# Side-chain substitutions in a minibinder against a DUF4367 domain

A single tryptophan, flanked by isoleucine and alanine, marks the largely β-stranded site targeted here on the DUF4367 domain-containing protein from Bacillales. None of the binders was made or assayed, so all structures and binding effects are predictions.

Target sequence: MEMKSEKGEVLAILNINSCQEEHDLDSVIQSLEPGMGKGIYMAEEKKITQQTNYEAVKWLKGLDELKAQLPLWEPVFPGNAEIMDIHAYYGFDNLTQEEIDEMSAESEATGKNVVRDLKPNDTLIGLNMIFRKGETRFEFRIFGTTKSRVHVSDIEQHTIDNLMIRANEAVYIGDSDKQQLIWAELGPKLGKALQYEILAEHSSREYLISIAESLQG

Starting minibinder of 90 residues: GKSKLVHQEEIVIDLDSDDNQIFEYDKTGLTLEFDAKNKTLTIYDNGDGDIDDDDSENVILFIVVVYRKEIDDDGNEYLVIDLFIFRFEL

Co-folded model of the target and the binder:
């Protein structure tokens, strides 16, 4: 089963019903709890997929708890703002080929999808932080990955603006209530992309740009 | 290596249609599939982009999806998607 898992990968499944949470296409994974990951051998498709309801998450008291991980990212952070909360996200180990072979054999024997828990690991995937600057708050997110990622905006009535942030092409998405600035940078080490987001409520495009311009390491 | 916006598109999907729709982006290897029965949009990375150096596995995509529902004067519902694909070479 090794060839198909190398390329074809589900990045996101979006439920567009406004009235209720929608099931993903594979009902077997409907009950994923936050911080859990599952590998699924799809009996009908004869394919492996991996689904997570977020990576493992840990609340941190300060960035000092990430001394081993952060230097590899060399991230930048807002200046002149106070950290209020830090959430760290960690990845999951992939299924091994032996596990996949076992799942395939079980699926062939039963005619059903086969599910295994993914093992969480200590690889830092992302940070979500709440900052306070004066009377305002904003959310600042960094995700580090060597894989392609989808960001989905929940701003339904919006103005979209293309711009440059720190010499990278970026997008601003905002309405009267919520504002979001999104871009990514090549990390200086290890060839990783660092995906940045700034989110605020009752703010402005110019304010989010000012935060982005204040970033320092 | 800086990010570049390599694709920007507004996609409109008729939510009252029973037809599934597939949107394929050969240069990036991205596929969007709308399941009309379940009203879900699935985004796949096939890893098979047609970028100039197609032997390189050093390309990362950052995809931004902004979506909303719109209702026309006759009450028909549409899913409007603004798709942005940014590309990095590692």
């Amino acid at each position: 089963m090794e060839m198909k898992s190398e390329k074809g990968e589900v990045l996101a499944i979006l439920n567009i019903n406004s009235c209720q949470e929608e099931h993903d296409l594979d009902s077997v994974i409907q009950s994923l709890e936050p911080g859990m990951g599952k590998g699924i051998y799809m009996a009908e498709e004869k394919k492996i997929t991996q689904q997570t309801n977020y990576e493992a998450v840990k609340w941190l008291k300060g960035l000092d708890e990430l001394k081993a991980q952060l230097p590899l990212w060399e991230p930048v952070f807002p200046g002149n703002a106070e950290i209020m909360d830090i959430h760290a996200y960690y990845g999951f180990d992939n299924l091994t080929q032996e596990e996949i072979d076992e799942m395939s054999a079980e699926s062939e024997a039963t005619g059903k999808n086969v599910v295994r828990d993914l093992k969480p690991n200590d690889t830092l995937i992302g940070l979500n932080m709440i900052f306070r600057k004066g009377e305002t708050r904003f959310e600042f997110r960094i995700f580090g990955t060597t894989k392609s990622r989808v960001h989905v905006s929940d701003i339904e009535q919006h103005t979209i603006d293309n711009l440059m942030i720190r010499a990278n092409e970026a997008v601003y998405i905002g309405d009267s209530d919520k504002q979001q600035l999104i871009w990514a940078e090549l990390g200086p080490k290890l060839g990783k992309a660092l995906q940045y987001e700034i989110l605020a409520e009752h703010s402005s495009r110019e304010y989010l740009i000012s935060i982005a311009e204040s970033l320092q390491g | 290596g800086k990010s570049k916006l390599v694709h920007q598109e507004e996609i409109v999907i008729d939510l009252d249609s029973d037809d599934n729709q597939i949107f394929e982006y050969d240069k990036t290897g991205l596929t969007l599939e709308f399941d009309a029965k379940n009203k879900t949009l699935t985004i796949y990375d096939n890893g098979d982009g047609d970028i100039d150096d197609d032997d390189s596995e050093n390309v990362i995509l950052f995809i931004v999806v902004v979506y909303r529902k719109e209702i026309d004067d006759d009450g028909n519902e549409y899913l409007v998607i603004d798709l942005f694909i940014f590309r990095f070479e590692l």

In the starting model, binder strand 4 paired with the target backbone from Glu9 to Ile16, strand 5 paired with target Arg149 to Ser153, and strand 6 contributed mostly hydrophobic side chains. Each mutant was built from, and compared with, the best design at that point, termed the template. All substitutions were in the binder.

## Leu79 to Tyr and Phe86 to Tyr

In strand 6, Leu79 rested on target Ile16, and Phe86 on target Glu169, Ala170 and Val171. With tyrosine at both positions, predicted affinity was lower. No reliable binding mode emerged, perhaps because a hydroxyl group was costly to bury at either contact.

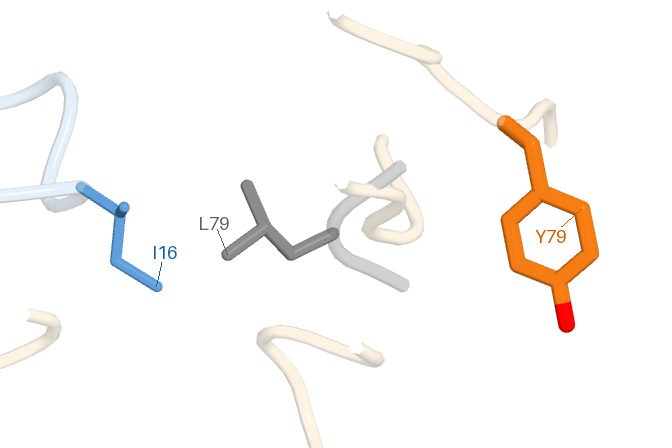
Leu79 to Tyr on the template's pose, with the old side chain gray, the new one orange and target Ile16 blue. Only one of the repeated predictions is pictured each time, with dashes for its possible hydrogen bonds; the discussion ignores those that don't recur across predictions.

## Ile60 to Leu and Leu90 to Asn

Ile60 in strand 5 lay against target Thr146, and the terminal Leu90 against target Lys192. The pair was predicted to be neutral and was not retained. Leu60 met target Lys147 and Gly191, while Asn90 only grazed target Leu186 and Leu190, suggesting an adaptable edge of the interface.

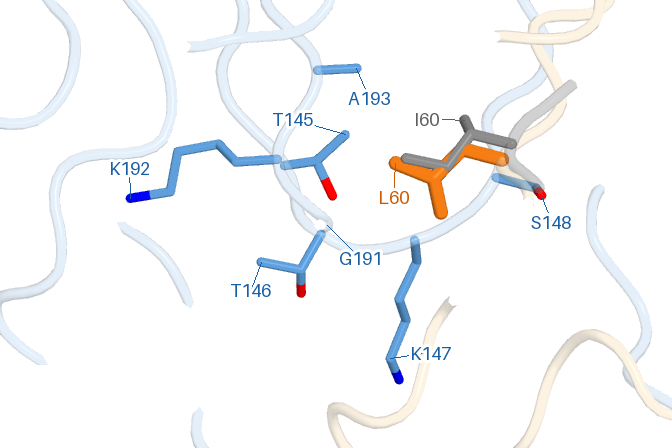
Ile60 to Leu beside target Thr146, Lys147 and Gly191.

## Leu61 to Met and Glu89 to Lys

Leu61 in strand 5 hydrogen-bonded through its backbone to target Ser148 and Arg149, and Glu89 in strand 6 brushed target Leu186. This mutant was expected to be a stronger binder and became the template. Those contacts persisted, and binder Asn38 gained a hydrogen bond to target His23, but neither substitution clearly accounted for the result.

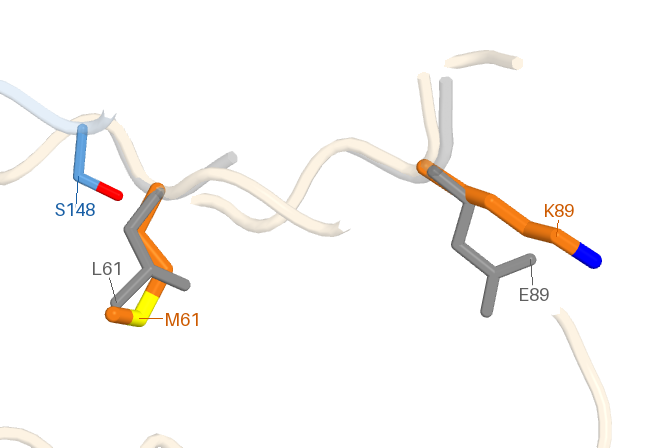
Leu61 to Met and Glu89 to Lys, shown with target Ser148.

## Leu5 to Glu, Thr42 to Ile and Phe62 to Leu

Leu5 in strand 1 contacted target Glu169, Thr42 in strand 4 met target Val10, and Phe62 in strand 5 covered target Ala184 and Gln195. The combination was predicted to be severely deleterious. The binder could not be placed confidently; repulsion between the glutamates and loss of the aromatic ring were both plausible causes.

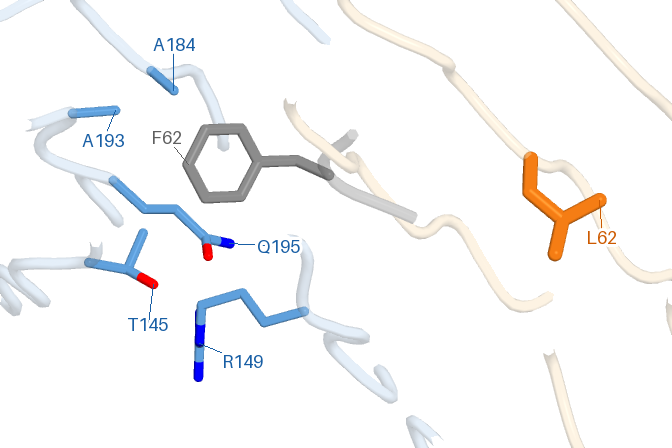
Phe62 to Leu on the template's pose, near target Ala184 and Gln195.

## Met61 to Tyr

Met61 made backbone hydrogen bonds to target Ser148 and Arg149. Predicted affinity was far lower with tyrosine, and no dependable complex was obtained. Backbone bonding alone did not explain this, although the ring or its hydroxyl may have been difficult to accommodate.

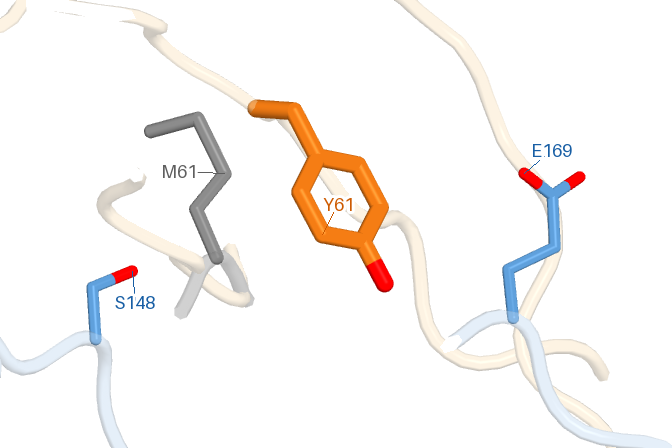
Met61 to Tyr on the template's pose, with target Ser148 and Glu169.

## Phe34 to Asn, Asp82 to Leu and Leu90 to Met

Phe34 in strand 3 scarcely reached target Ile16, Asp82 in strand 6 lay on target Ile160, and Leu90 touched target Gly191. The mutant was expected to be a much weaker binder. Its placement was uncertain, possibly because replacing Phe34 with a polar residue disturbed the binder's own packing.

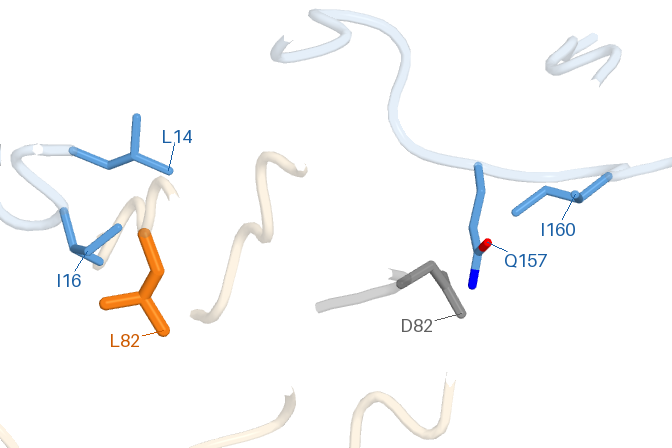
Asp82 to Leu on the template's pose, near target Gln157 and Ile160.

## Asn20 to Trp

The loop residue Asn20 had no consistent contact with the target. Tryptophan was predicted to be harmful here. It settled against target Ile16 in an altered binding mode, suggesting that the new contact came at the expense of the existing arrangement.

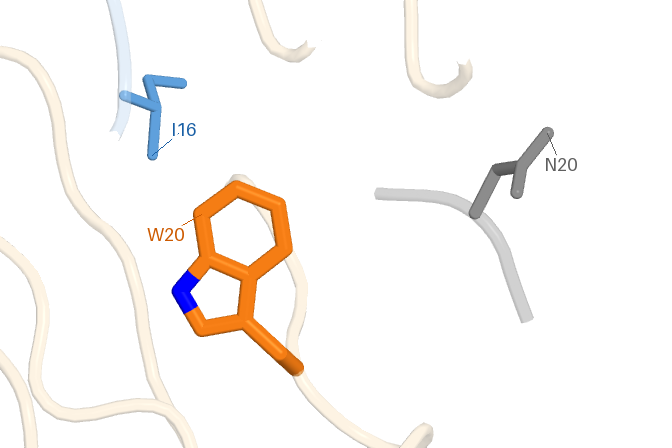
Asn20 to Trp beside target Ile16, with the template laid onto the mutant's pose.

## Glu33 to Ile and Phe88 to Tyr

Glu33 in strand 3 lacked a stable target partner, whereas Phe88 in strand 6 covered target Ala184, Glu185 and Leu186. Predicted affinity was essentially unchanged, and the template stood. Tyr88 contacted target Ala184 and Ala193, while binder Asn38 and Tyr44 lost touch with target His23 and Lys7, respectively. The patch apparently tolerated either ring.

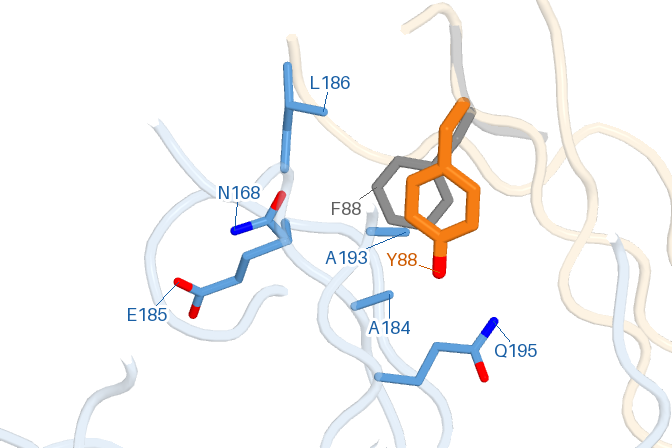
Phe88 to Tyr among target Ala184, Leu186 and Ala193.

## Lys4 to Tyr and Phe34 to Ala

Lys4 in strand 1 made marginal contact with target Glu169, as Phe34 did with target Ile16. Together the substitutions were predicted to be deleterious. The binder shifted, leaving Tyr4 skimming target Leu186 and Ala34 without a lasting contact. A structural role for Phe34 was again possible, although it was not changed alone.

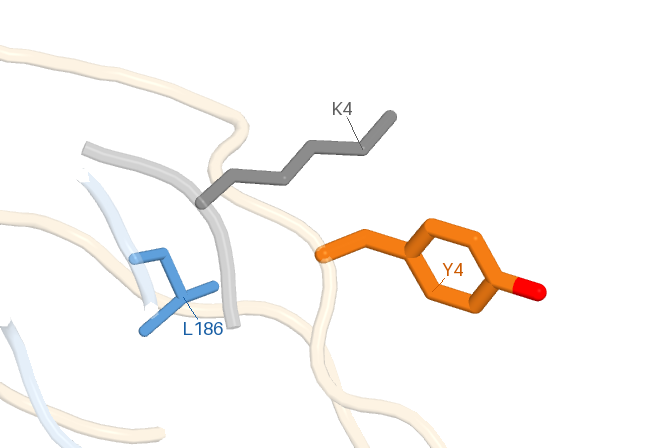
Lys4 to Tyr near target Leu186, with the template laid onto the mutant's pose.

## Phe88 to Ile

Phe88 lay across target Ala184, Glu185 and Leu186. Predicted affinity was higher with isoleucine, which was carried forward. Ile88 kept the same partners, binder Ser3 gained a backbone hydrogen bond with target Glu169, and binder Asn38 lost its bond to target His23. The smaller aliphatic side chain may have let the chains seat more closely.

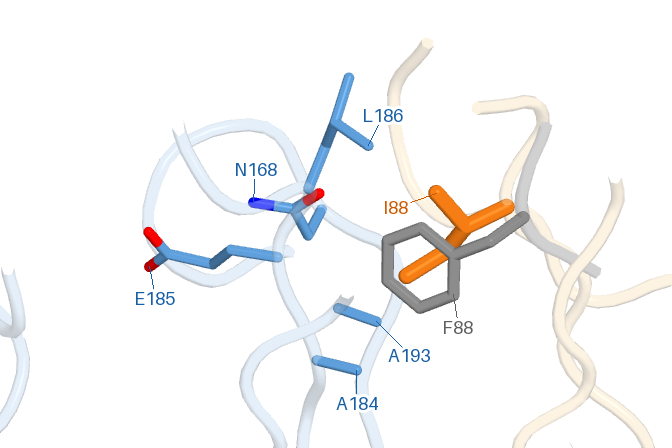
Phe88 to Ile against target Ala184, Glu185 and Leu186.

## Leu30 to Ile, Glu33 to Gln and Met61 to Phe

Leu30 in strand 3 grazed target Leu11, Glu33 now formed a salt bridge with target Lys7, and Met61 bonded to target Ser148 and Arg149. The set was predicted to be harmless but offered no gain and was not kept. The salt bridge disappeared, and binder Ile88 exchanged target Glu185 and Leu186 for Ala193. Phe61 preserved the backbone bonds, suggesting that tyrosine's earlier penalty arose from its hydroxyl.

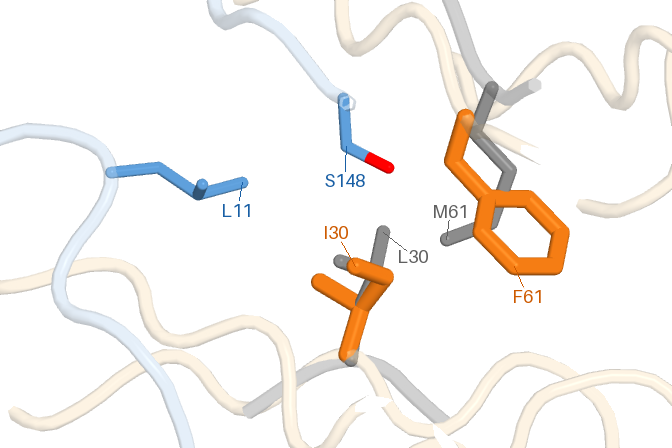
Met61 to Phe and Leu30 to Ile, with target Ser148 and Leu11.

## Val65 to Ile, Asp82 to Ala and Ile88 to Met

Val65 in strand 5 paired with target His151 and Ser153, Asp82 hydrogen-bonded to target His158 and touched Ile160, and Ile88 spanned target Ala184 to Leu186. The combination was predicted to be beneficial and became the template.

Ile65 added packing against target Leu14 and Val150, Met88 extended to target Ala193, and binder Ile43 gained packing on target Ala12. Ala82 gave up the hydrogen bond and most contact with target Ile160. Fuller hydrophobic packing probably outweighed that loss, though individual contributions were not separated.

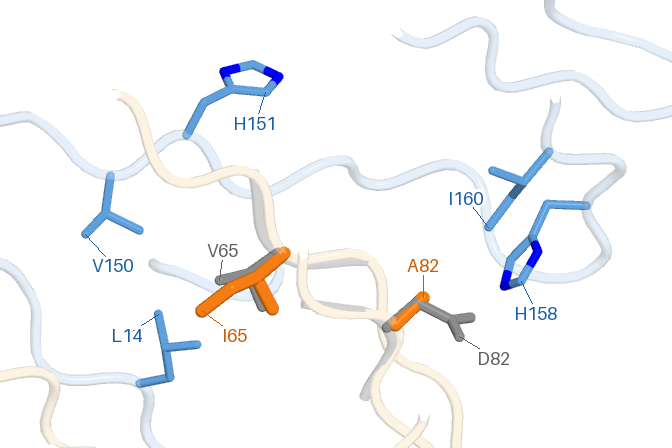
Val65 to Ile and Asp82 to Ala, with target Leu14, Val150, His158 and Ile160.

## Ser3 to Thr

Near the amino terminus, Ser3 engaged target Asn168 and Glu169, largely through its backbone. Threonine was predicted to be neutral, and serine was kept. Thr3 added hydrogen bonds to target Asn168 and the backbone of Ala184, which may merely have replaced bonds to water.

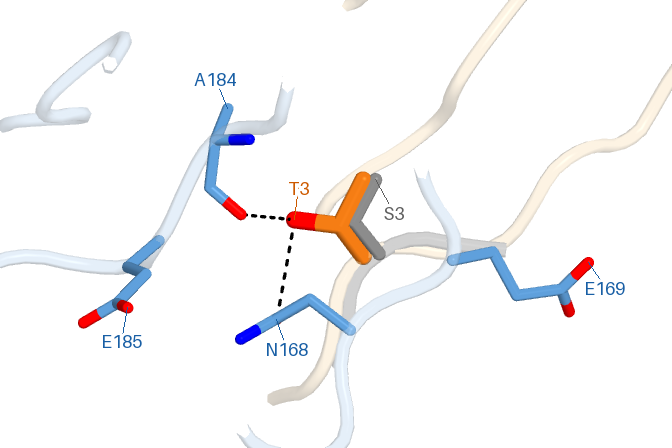
Ser3 to Thr beside target Asn168, Glu169 and Ala184.

## Ala82 to Val and Leu90 to Tyr

Ala82 hardly reached target Ile160, while Leu90 now nestled among target Thr146, Leu186 and Gly191 to Ala193. Predicted affinity was much lower for this mutant. No trustworthy pose resulted, and either enlarged side chain could have caused crowding.

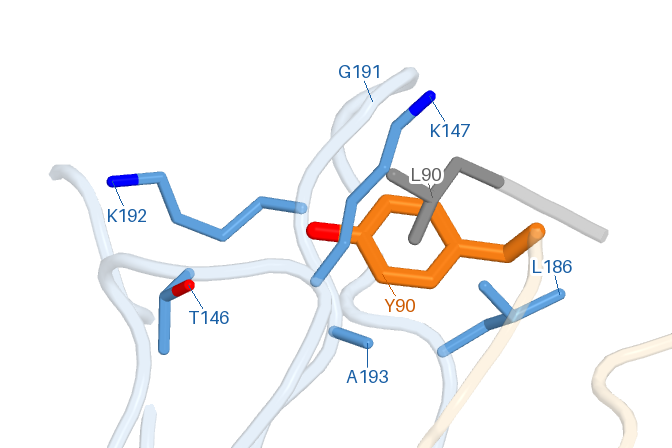
Leu90 to Tyr among target Thr146, Leu186 and Lys192.

## Leu30 to Lys, Ile43 to Thr and Asn46 to Met

Ile43 in strand 4 paired with target Leu11 and Ala12 and packed against these, Leu14 and Val150. Leu30 and the loop residue Asn46 lightly touched target Leu11 and Gly8, respectively. The substitutions were predicted to be very harmful, and the complex was poorly defined. Added charge and polarity probably suited this hydrophobic cluster badly.

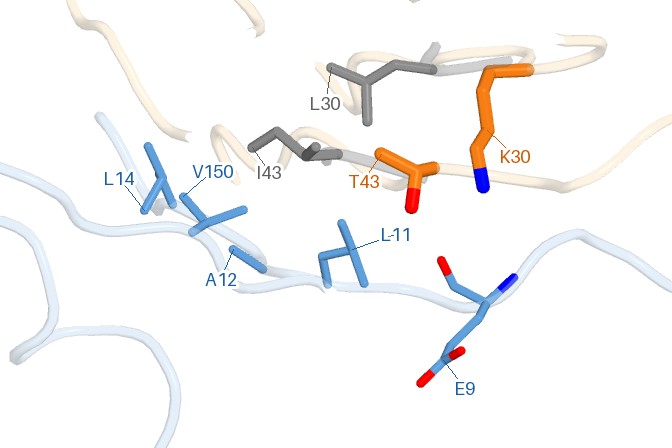
Ile43 to Thr and Leu30 to Lys on the template's pose, with target Leu11, Leu14 and Val150.

## Thr42 to Ile and Phe62 to Leu

Thr42 rested on target Val10, and Phe62 on target His151, Ile182, Trp183, Ala184 and Gln195. A far weaker binder was expected from this pair, even with Leu5 intact. No convincing pose was found. Leucine may have underfilled the space of the ring, although an effect of Ile42 could not be excluded.

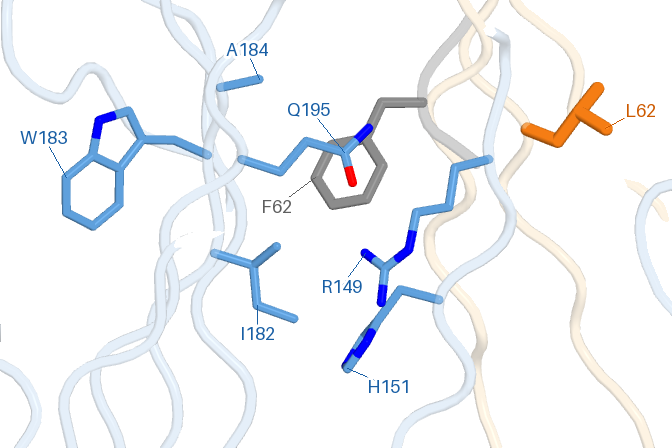
Phe62 to Leu on the template's pose, among target His151, Trp183 and Gln195.

## Lys2 to Leu, Lys4 to Leu and Gln8 to Val

Lys2 lay on target Ala167, Lys4 brushed target Glu169, and Gln8 in strand 1 hydrogen-bonded to target Asn162. Making all three hydrophobic was predicted to be strongly deleterious. The binding mode became uncertain, perhaps through loss of the glutamine's hydrogen bond or of positive charge near target Glu169.

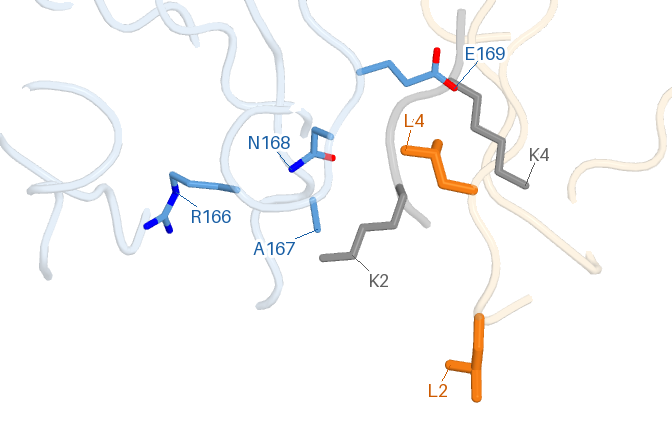
Lys2 to Leu and Lys4 to Leu on the template's pose, near target Ala167 and Glu169.

## Tyr44 to Met, Asp48 to Glu and Phe62 to Ser

Tyr44 in strand 4 contacted target Val10, the loop residue Asp48 had no regular target partner, and Phe62 occupied the patch around target Trp183. Predicted affinity was far lower.

Met44 still met target Val10 and Glu48 remained free, but Ser62 replaced the ring's packing with a hydrogen bond to target Gln195. Strand 5 gained contacts elsewhere, while binder Tyr67 and Met88 lost target Ile16 and Leu186, respectively. The missing ring was the likeliest cause, though it was not isolated.

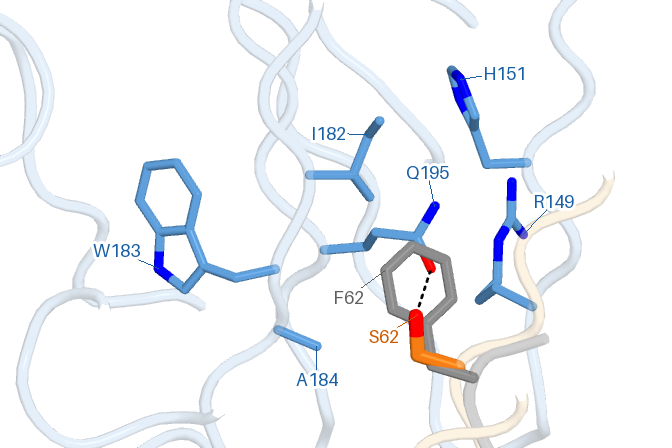
Phe62 to Ser among target His151, Ile182, Trp183 and Gln195.

## The final design and the preferences of the site

The best design was the mutant that introduced Ile65, Ala82 and Met88 while inheriting Met61 and Lys89. Its modelled interface was confident, and its predicted affinity was far higher than that of the start.

Final sequence: GKSKLVHQEEIVIDLDSDDNQIFEYDKTGLTLEFDAKNKTLTIYDNGDGDIDDDDSENVIMFIVIVYRKEIDDDGNEYLVIALFIFRMKL

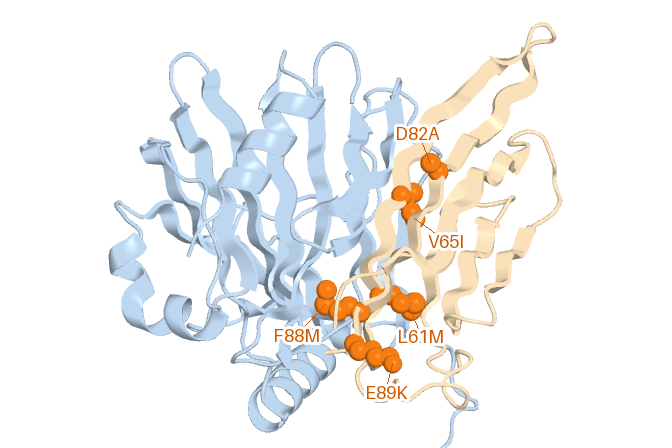
The final complex, with the target pale blue, the binder pale orange and side chains differing from the start as orange spheres.

The predictions favored a binder that paired strands 4 and 5 with the target backbone and supported them with fitted hydrophobic side chains. Binder Ile43 and Ile65 shared target Leu14 and Val150, while Phe62 covered the patch around target Trp183. Every mutant lacking Phe62 fared much worse, although each carried other substitutions. In strand 6, Leu79, Phe84 and Phe86 extended the nonpolar surface, and position 88 favored isoleucine or, in combination, methionine over an aromatic ring. Position 61 accepted leucine, methionine or phenylalanine.

The models disfavored tyrosine at binder position 61 and tryptophan at 20. Less directly, combined substitutions argued against polar residues at 30 and 43, tyrosine at 79, 86 and 90, leucine or valine at 82, removal of Phe34, and a hydrophobic amino terminus. Added hydrogen bonds at position 3 brought no predicted benefit; the models favored preserving the strand pairing and filling the nonpolar surface beside it.